The binder covered a largely helical surface of SET domain-containing protein 4. Leucines and aromatic side chains made up much of this surface, along with a short loop and several charged residues. The binder was a 64-residue miniprotein that laid two helices across the site.

Target sequence: MYQVTDSFSYFRNLTFGWDGPSWRLLTALKLLCLEAEEFTCWKKVLLGEIISDTNEKTSLDIAQKICHYFIEETNAVLQKVSHMKDEESALINQLTLVETLWTEELKILQASAEILTSLQTAFT

Starting binder sequence: DDDDDDDGDSSSLRDAIRFYFATKIFDFLKDLLKERHASSGYDDEEDEEKIKVIMEVLIDLFFN

Co-folded model of the target and the binder:
Amino acid sequence: MYQVTDSFSYFRNLTFGWDGPSWRLLTALKLLCLEAEEFTCWKKVLLGEIISDTNEKTSLDIAQKICHYFIEETNAVLQKVSHMKDEESALINQLTLVETLWTEELKILQASAEILTSLQTAFT
Amino acid sequence: DDDDDDDGDSSSLRDAIRFYFATKIFDFLKDLLKERHASSGYDDEEDEEKIKVIMEVLIDLFFN
Repeated sequence: MYQVTDSFSYFRNLTFGWDGPSWRLLTALKLLCLEAEEFTCWKKVLLGEIISDTNEKTSLDIAQKICHYFIEETNAVLQKVSHMKDEESALINQLTLVETLWTEELKILQASAEILTSLQTAFT
Repeated sequence: DDDDDDDGDSSSLRDAIRFYFATKIFDFLKDLLKERHASSGYDDEEDEEKIKVIMEVLIDLFFN
């Protein structure tokens, strides 16, 4: 089944997941990090081949920076939701659902960040 | 409470959160491509072809 339960799954193509950044996200970053002399290797990047240590390190660094930016944004949303729950008793059930799902997203982003750290450590 | 009713609402909101971040990732990647093109120092048609290829691949990675 190419479509799972959600409509067309666009948001799973470039994303952070429980197992780390998606292969499509890492591939996109590796393409963008190709040095001028490395561009002829773009098809090898699509095949999942490692073309240089610099390309791997730079792409993982950018992925980690994006992931941490999203963690900060998710924490900011959770702080706002927590404040709203103290003020909006009529919406507490809806706000609790929002809080639960953003907390799930935070855990996913944190799992990706840990995997990225492990991958980055492998290059030192 | 009932799994079917709550599962439907939770699934839609979860998808919205993930769509929000996927869109931000795509926009970030487009901005990164523009920055690399502006700073490449290459001003010839070879650079334009490289940018076109990368943009086409980015679109494919996001939509397919």

All structures and binding outcomes here were computed by a structure prediction model, and none was measured in an experiment. Each round mutated the best design so far and was judged against it.

## Round 1: D15S/R36L

The double mutation D15S/R36L was predicted to leave the stability of the complex about the same. In the binder's first helix, D15 had rested against target F11, whereas serine touched target F8. Binder R36 had hydrogen-bonded to the backbone of target L32 and L34; leucine lost those bonds but still touched L32. The bonds seemed dispensable in this pairing, and neither mutation was kept.

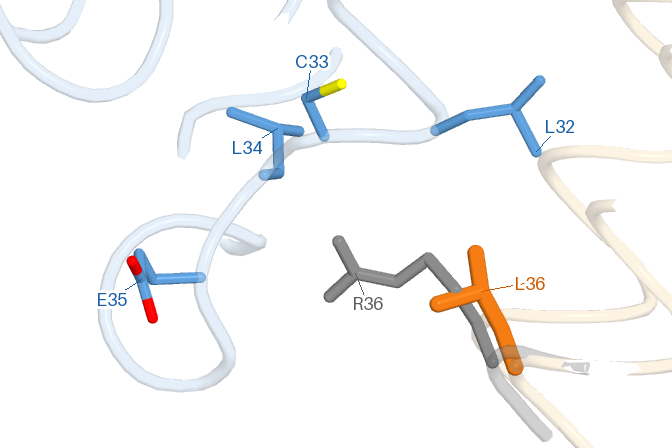
R36L is shown with the old side chain in gray, the new one in orange, and target L32, C33, L34 and E35 in blue. These views use one predicted model apiece and draw its polar contacts as dashes; the text follows the consensus of the predictions, so the two can differ.

## Round 2: L29H

L29H was predicted to destabilize the complex greatly. This first-helix leucine had nestled against target L29 and L32, and with histidine the binder could no longer be placed reliably. A polar ring was probably a poor match for leucine side chains, which offer no hydrogen-bonding partners.

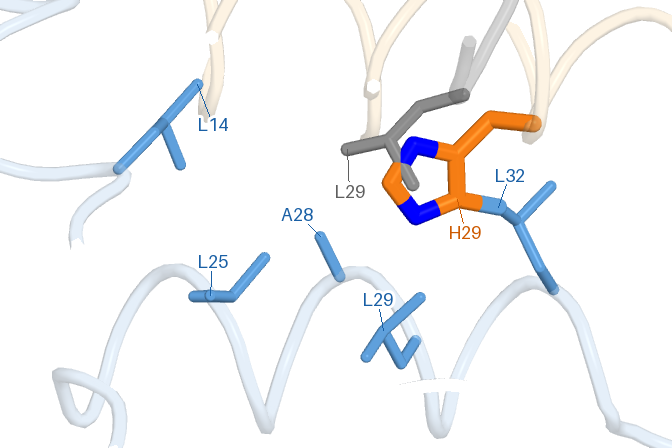
Binder mutation L29H is shown among target L14, L25, A28, L29 and L32.

## Round 3: F19P

A large predicted destabilization followed from F19P. Binder F19 had leaned on target F11, and the mutant gave no trustworthy bound arrangement. Proline lacks the amide hydrogen that a helix needs, so the damage may have come more from distorting the first helix than from losing the aromatic contact.

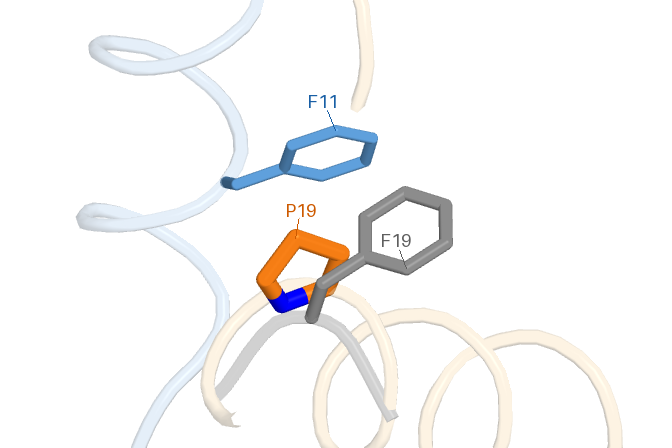
F19P is shown beside target F11.

## Round 4: L29F

L29F was predicted to destabilize the complex. The phenylalanine retained the leucine's contacts with target L29 and L32 and also reached target L14, L25 and A28. Elsewhere, however, binder I25 lost touch with target F16. The larger ring may have displaced its neighbors, a reminder that touching more residues need not mean fitting better.

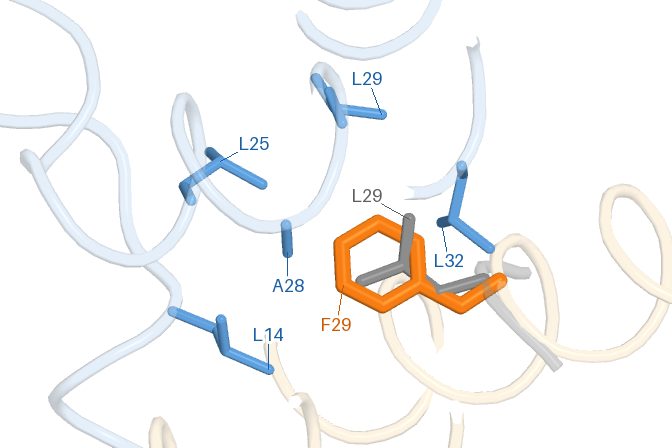
Binder mutation L29F is shown with target L14, L25, A28, L29 and L32.

## Round 5: Y20F

Predicted stability hardly moved with Y20F. The first-helix tyrosine had hydrogen-bonded to target E73 and lain against both E73 and W102. Phenylalanine, which lacks the hydroxyl, kept only the W102 contact, suggesting that the hydrogen bond added little. The starting design remained the best design so far.

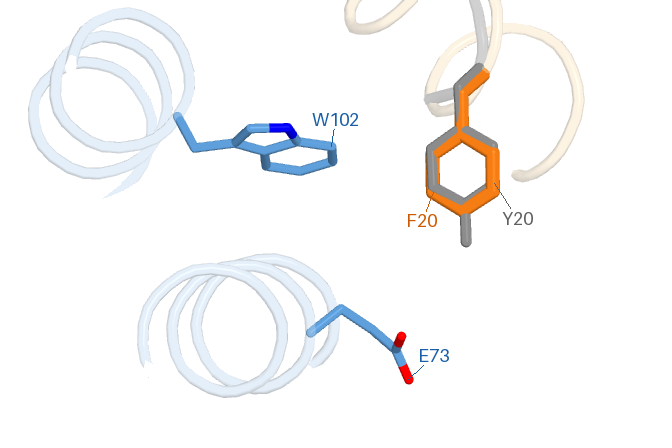
Y20F is shown with target E73 and W102.

## Round 6: N64E

At the binder's C-terminus, N64E was predicted to make the complex less stable. The asparagine had made a backbone hydrogen bond to target R24, whereas glutamate only grazed target Y10 and R24 and formed no salt bridge. Binder F62 also lost its backbone hydrogen bond to target N13, so the end of the chain may have become less well seated.

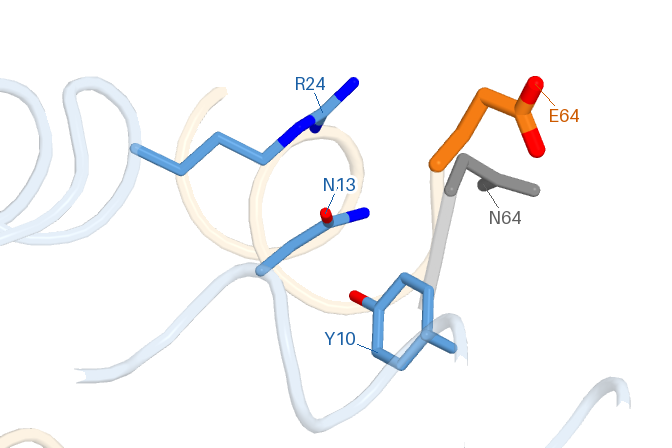
N64E is shown near target Y10, N13 and R24.

## Round 7: I25K/L32F

Together, I25K/L32F were predicted to destabilize the complex severely. In the first helix, I25 had sat among target L14, F16, L25 and F70, while binder L32 met target L32. No dependable binding mode emerged for the mutant. Burying a lysine in that nonpolar pocket was a plausible cause, though its effect could not be separated from that of L32F.

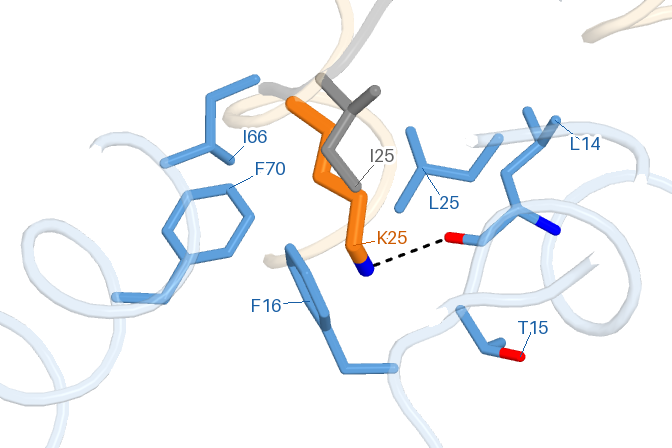
I25K is shown among target L14, T15, F16, L25, I66 and F70.

## Round 8: L61V

L61V, in the second helix, had a destabilizing predicted effect on the complex. Leucine had fitted against target W23, R24, T27 and A28 and made a backbone hydrogen bond to R24. Valine merely brushed R24, and binder F62 lost its bond to target N13. The shorter side chain apparently could not reach far enough to hold this end of the helix in place.

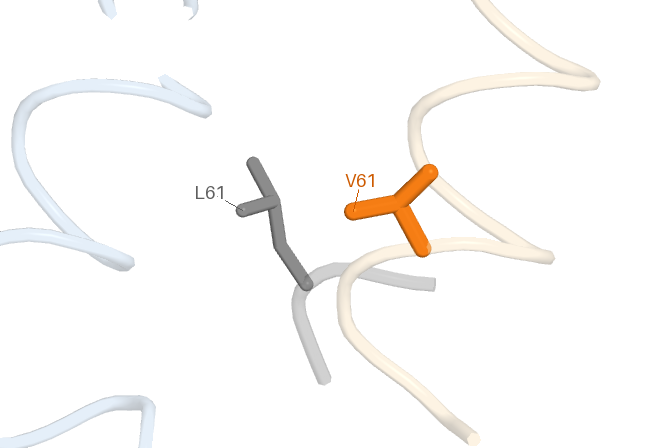
L61V is shown with the old binder overlaid on the new pose, with no target residue near enough to draw.

## Round 9: I25F/L29N

The pair I25F/L29N was predicted to destabilize the complex sharply. The original residues had covered adjoining nonpolar patches, around target L14 and F70 and around target L29 and L32. The mutant's position on the target was too uncertain to assign contacts. Added bulk at binder position 25, added polarity at 29, or both could have been responsible.

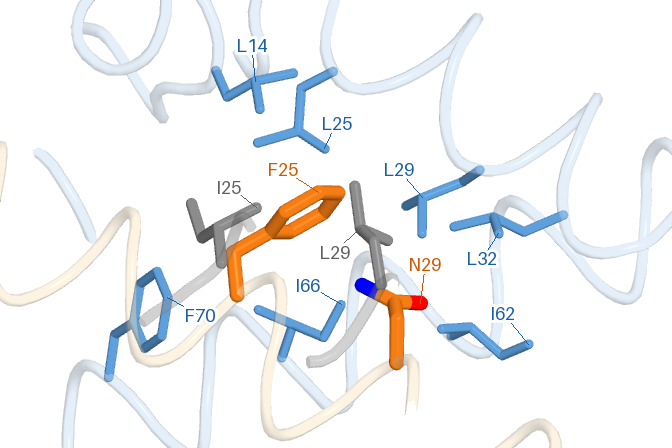
I25F/L29N is shown with target L14, L25, L29, L32, I62, I66 and F70.

## Round 10: I25F

On its own, I25F was also predicted to destabilize the complex greatly. The ring still met target L14, L25 and F70, but exchanged F16 for L29 and I66. Farther along the helix, binder R36 lost its bond to the backbone of target L34 and gained a salt bridge with target E35. The pocket probably could not take a ring without shifting the helix, and a large loss evidently did not require L29N.

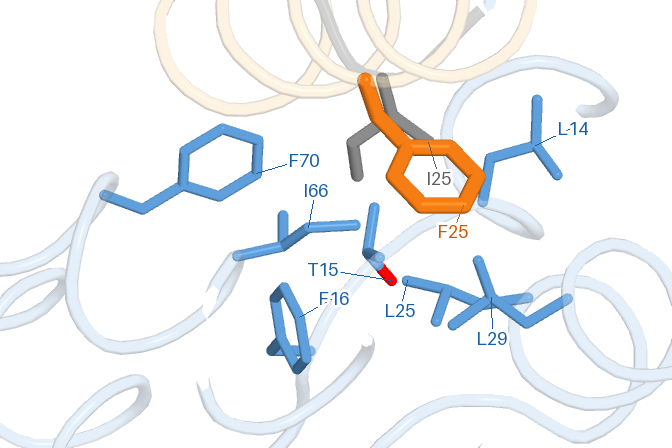
I25F is shown among target L14, T15, F16, L25, L29, I66 and F70.

## Round 11: F21L/A22Q

With F21L/A22Q in the first helix, the complex was predicted to lose stability. Leucine kept the phenylalanine's partners, target F70, W102 and E105. Binder A22 had touched target F11, whereas glutamine lay against target R12 and T15 and hydrogen-bonded to the R12 backbone. Binder Y20 also parted from target E73. Either looser packing at position 21 or crowding at 22 might have explained the result.

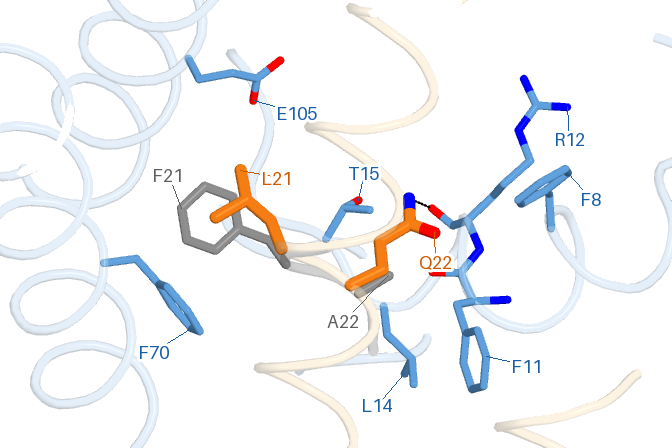
F21L/A22Q is shown with target F8, F11, R12, L14, T15, F70 and E105.

## Round 12: I17F/A22W

I17F/A22W was predicted to destabilize the complex. Binder F17 met target L101, W102 and E105, just as isoleucine had. Tryptophan spread beyond alanine's contact with target F11 to Y10 and L14, and hydrogen-bonded to N13 and the Y10 backbone. In the second helix, V53 and I54 lost target F39. The added bulk may have shifted the binder, but neither mutation could be blamed alone.

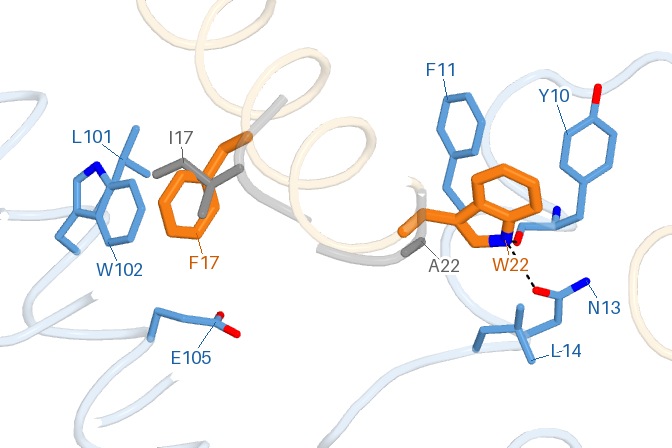
I17F/A22W is shown with target Y10, F11, N13, L14, L101, W102 and E105.

## Round 13: A22S

A22S was predicted to stabilize the complex. Serine preserved alanine's contact with target F11 and added hydrogen bonds to the backbone of target F11 and L14, where a helix gives way to a loop. Glutamine and tryptophan had also found backbone partners, so serine's advantage probably lay in bonding while taking up little room. This variant became the best design so far, and S22 was carried forward.

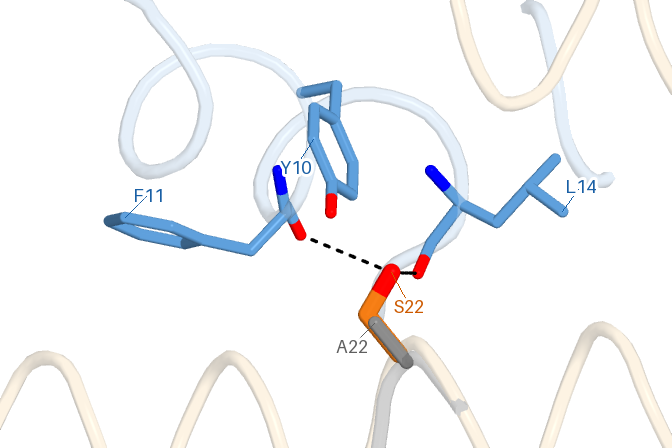
A22S is shown beside target Y10, F11 and L14.

## Round 14: D7P

D7P made no appreciable difference to predicted stability. Neither aspartate nor proline had a lasting contact with the target from this position at the start of the first helix. Proline is generally easier to accommodate there than within a helix, which may explain the contrast with F19P. The mutation was not retained.

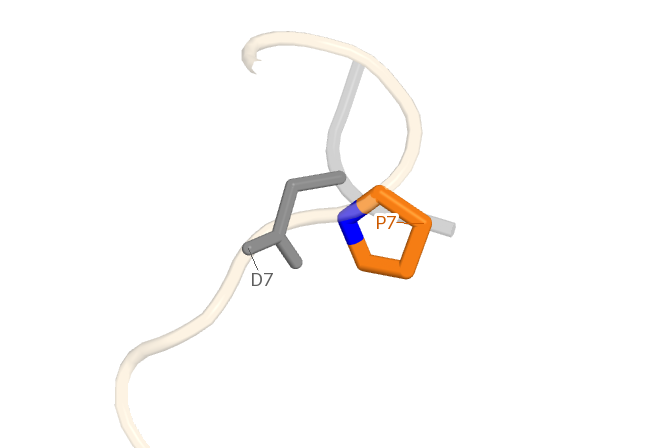
D7P is shown with no target residue close enough to draw.

## Round 15: S10P/L13R

The complex was predicted to be about as stable with S10P/L13R as without it. Early in the first helix, S10 had only skimmed target L97 and L101, and proline settled against L97. Binder L13 had touched target V98 and L101, while arginine touched L97 and L101. Binder S22 switched a backbone partner from target F11 to Y10. These exchanges seemed to balance, and the pair was set aside.

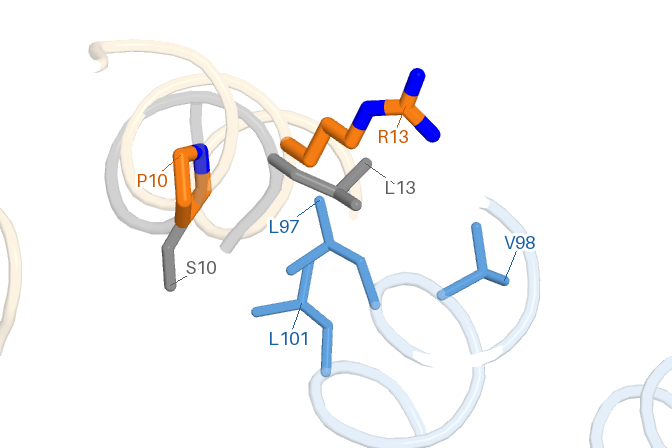
S10P/L13R is shown with target L97, V98 and L101.

## Round 16: V53I/F62Y

In the second helix, V53I/F62Y was predicted to stabilize the complex. Isoleucine lay against target F39 and W42, as valine had. Tyrosine kept phenylalanine's contacts with target Y10 and L14 and its backbone hydrogen bond to target N13. The unchanged partners did not explain the gain, and neither mutation was tested alone. Both joined A22S in the best design so far.

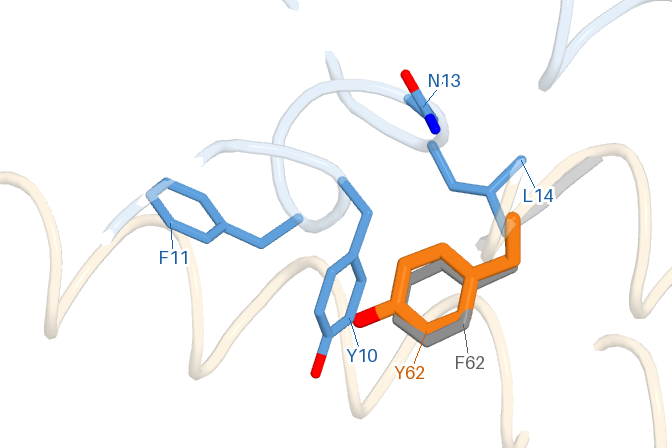
F62Y is shown with target Y10, F11, N13 and L14.

## Round 17: L61F

L61F was predicted to be roughly neutral for the complex. The ring kept leucine's contacts with target W23, R24 and T27 but lost A28, and the residue gained a backbone hydrogen bond to target N13. Nearby, binder V57 lost target W42 and binder L58 lost target A28. This site seemed to tolerate a larger side chain better than a shorter one, but leucine stayed.

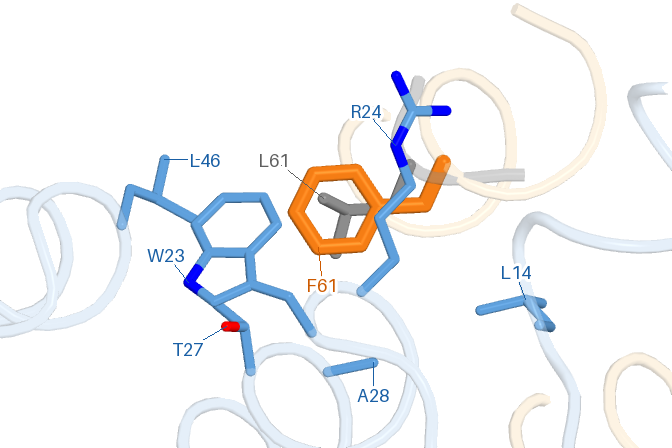
L61F is shown among target L14, W23, R24, T27, A28 and L46.

## Round 18: L13R/I25V

The prediction for L13R/I25V was a destabilized complex. Arginine again traded target V98 for L97 while keeping L101. Binder I25 had been touching target L14, T15, F16, L25 and F70, of which valine reached only L14 and F70. An underfilled pocket was a likely explanation, although the two mutations came together.

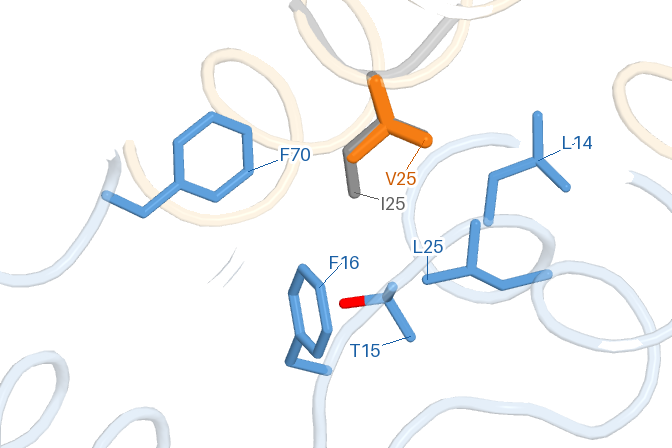
I25V is shown with target L14, T15, F16, L25 and F70.

## Round 19: L13R

L13R alone left the predicted stability essentially unchanged and was not kept. In place of leucine's contacts with target V98 and L101, arginine lay along L97 and L101, probably using the nonpolar stem of its side chain. This result pointed to I25V as the source of the loss in the previous round.

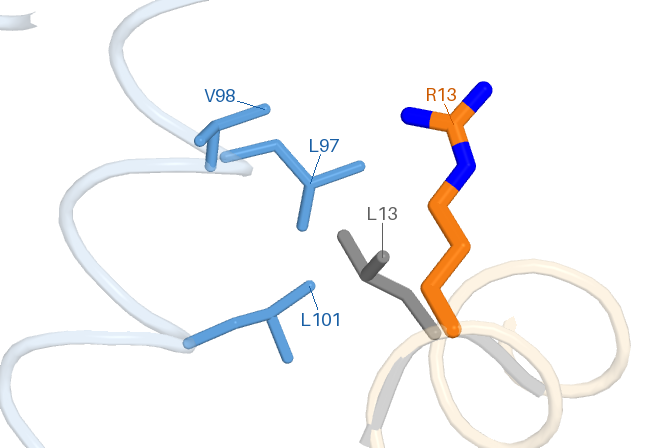
L13R is shown beside target L97, V98 and L101.

## The resulting design

The best design overall carried A22S/V53I/F62Y. It was predicted to form a much more stable complex than the starting binder, and its interface was modelled with confidence.

Final binder sequence: DDDDDDDGDSSSLRDAIRFYFSTKIFDFLKDLLKERHASSGYDDEEDEEKIKIIMEVLIDLYFN

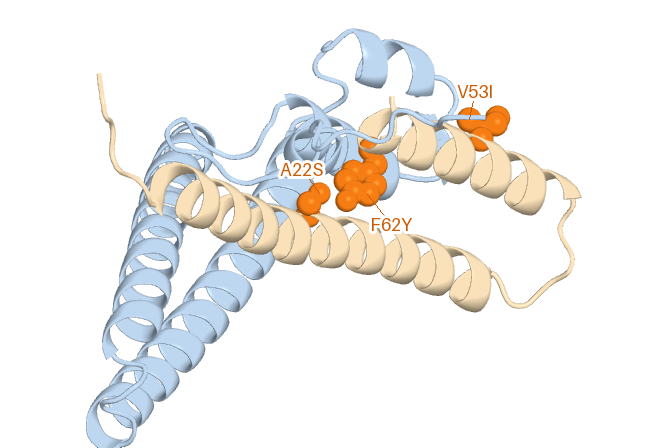
The whole final complex is shown with the target in pale blue, the binder in pale orange, and the side chains of A22S/V53I/F62Y as orange spheres.

## What this target wanted from a binder

The predictions favored a closely fitted nonpolar center. Binder position 25 did best as isoleucine, in the pocket formed by target L14, F16, L25 and F70, and position 29 as leucine, against target L29 and L32. Position 61 called for enough reach to meet target W23, R24 and T27, which leucine or phenylalanine supplied.

Around that center, the predictions favored a small hydrogen-bonding residue, serine, at position 22, next to the backbone of target F11 and L14. Isoleucine at 53 and tyrosine at 62, both facing aromatic target residues, were favored as a pair. Binder R14, R18 and K24 formed modelled salt bridges with target E104, E105 and E73, respectively, though their importance was never tested. Binder positions 7, 10, 13, 15, 20 and 36 accepted the substitutions tried with little predicted effect.

The predictions argued against enlarging or shrinking I25, putting histidine or phenylalanine at 29, shortening L61, ending the chain with glutamate, or placing proline at 19 within the first helix. Large residues at 22 also looked unfavorable, although they were tried only alongside other mutations. Overall, predicted stability seemed to depend more on a side chain's fit than on how many target residues it touched.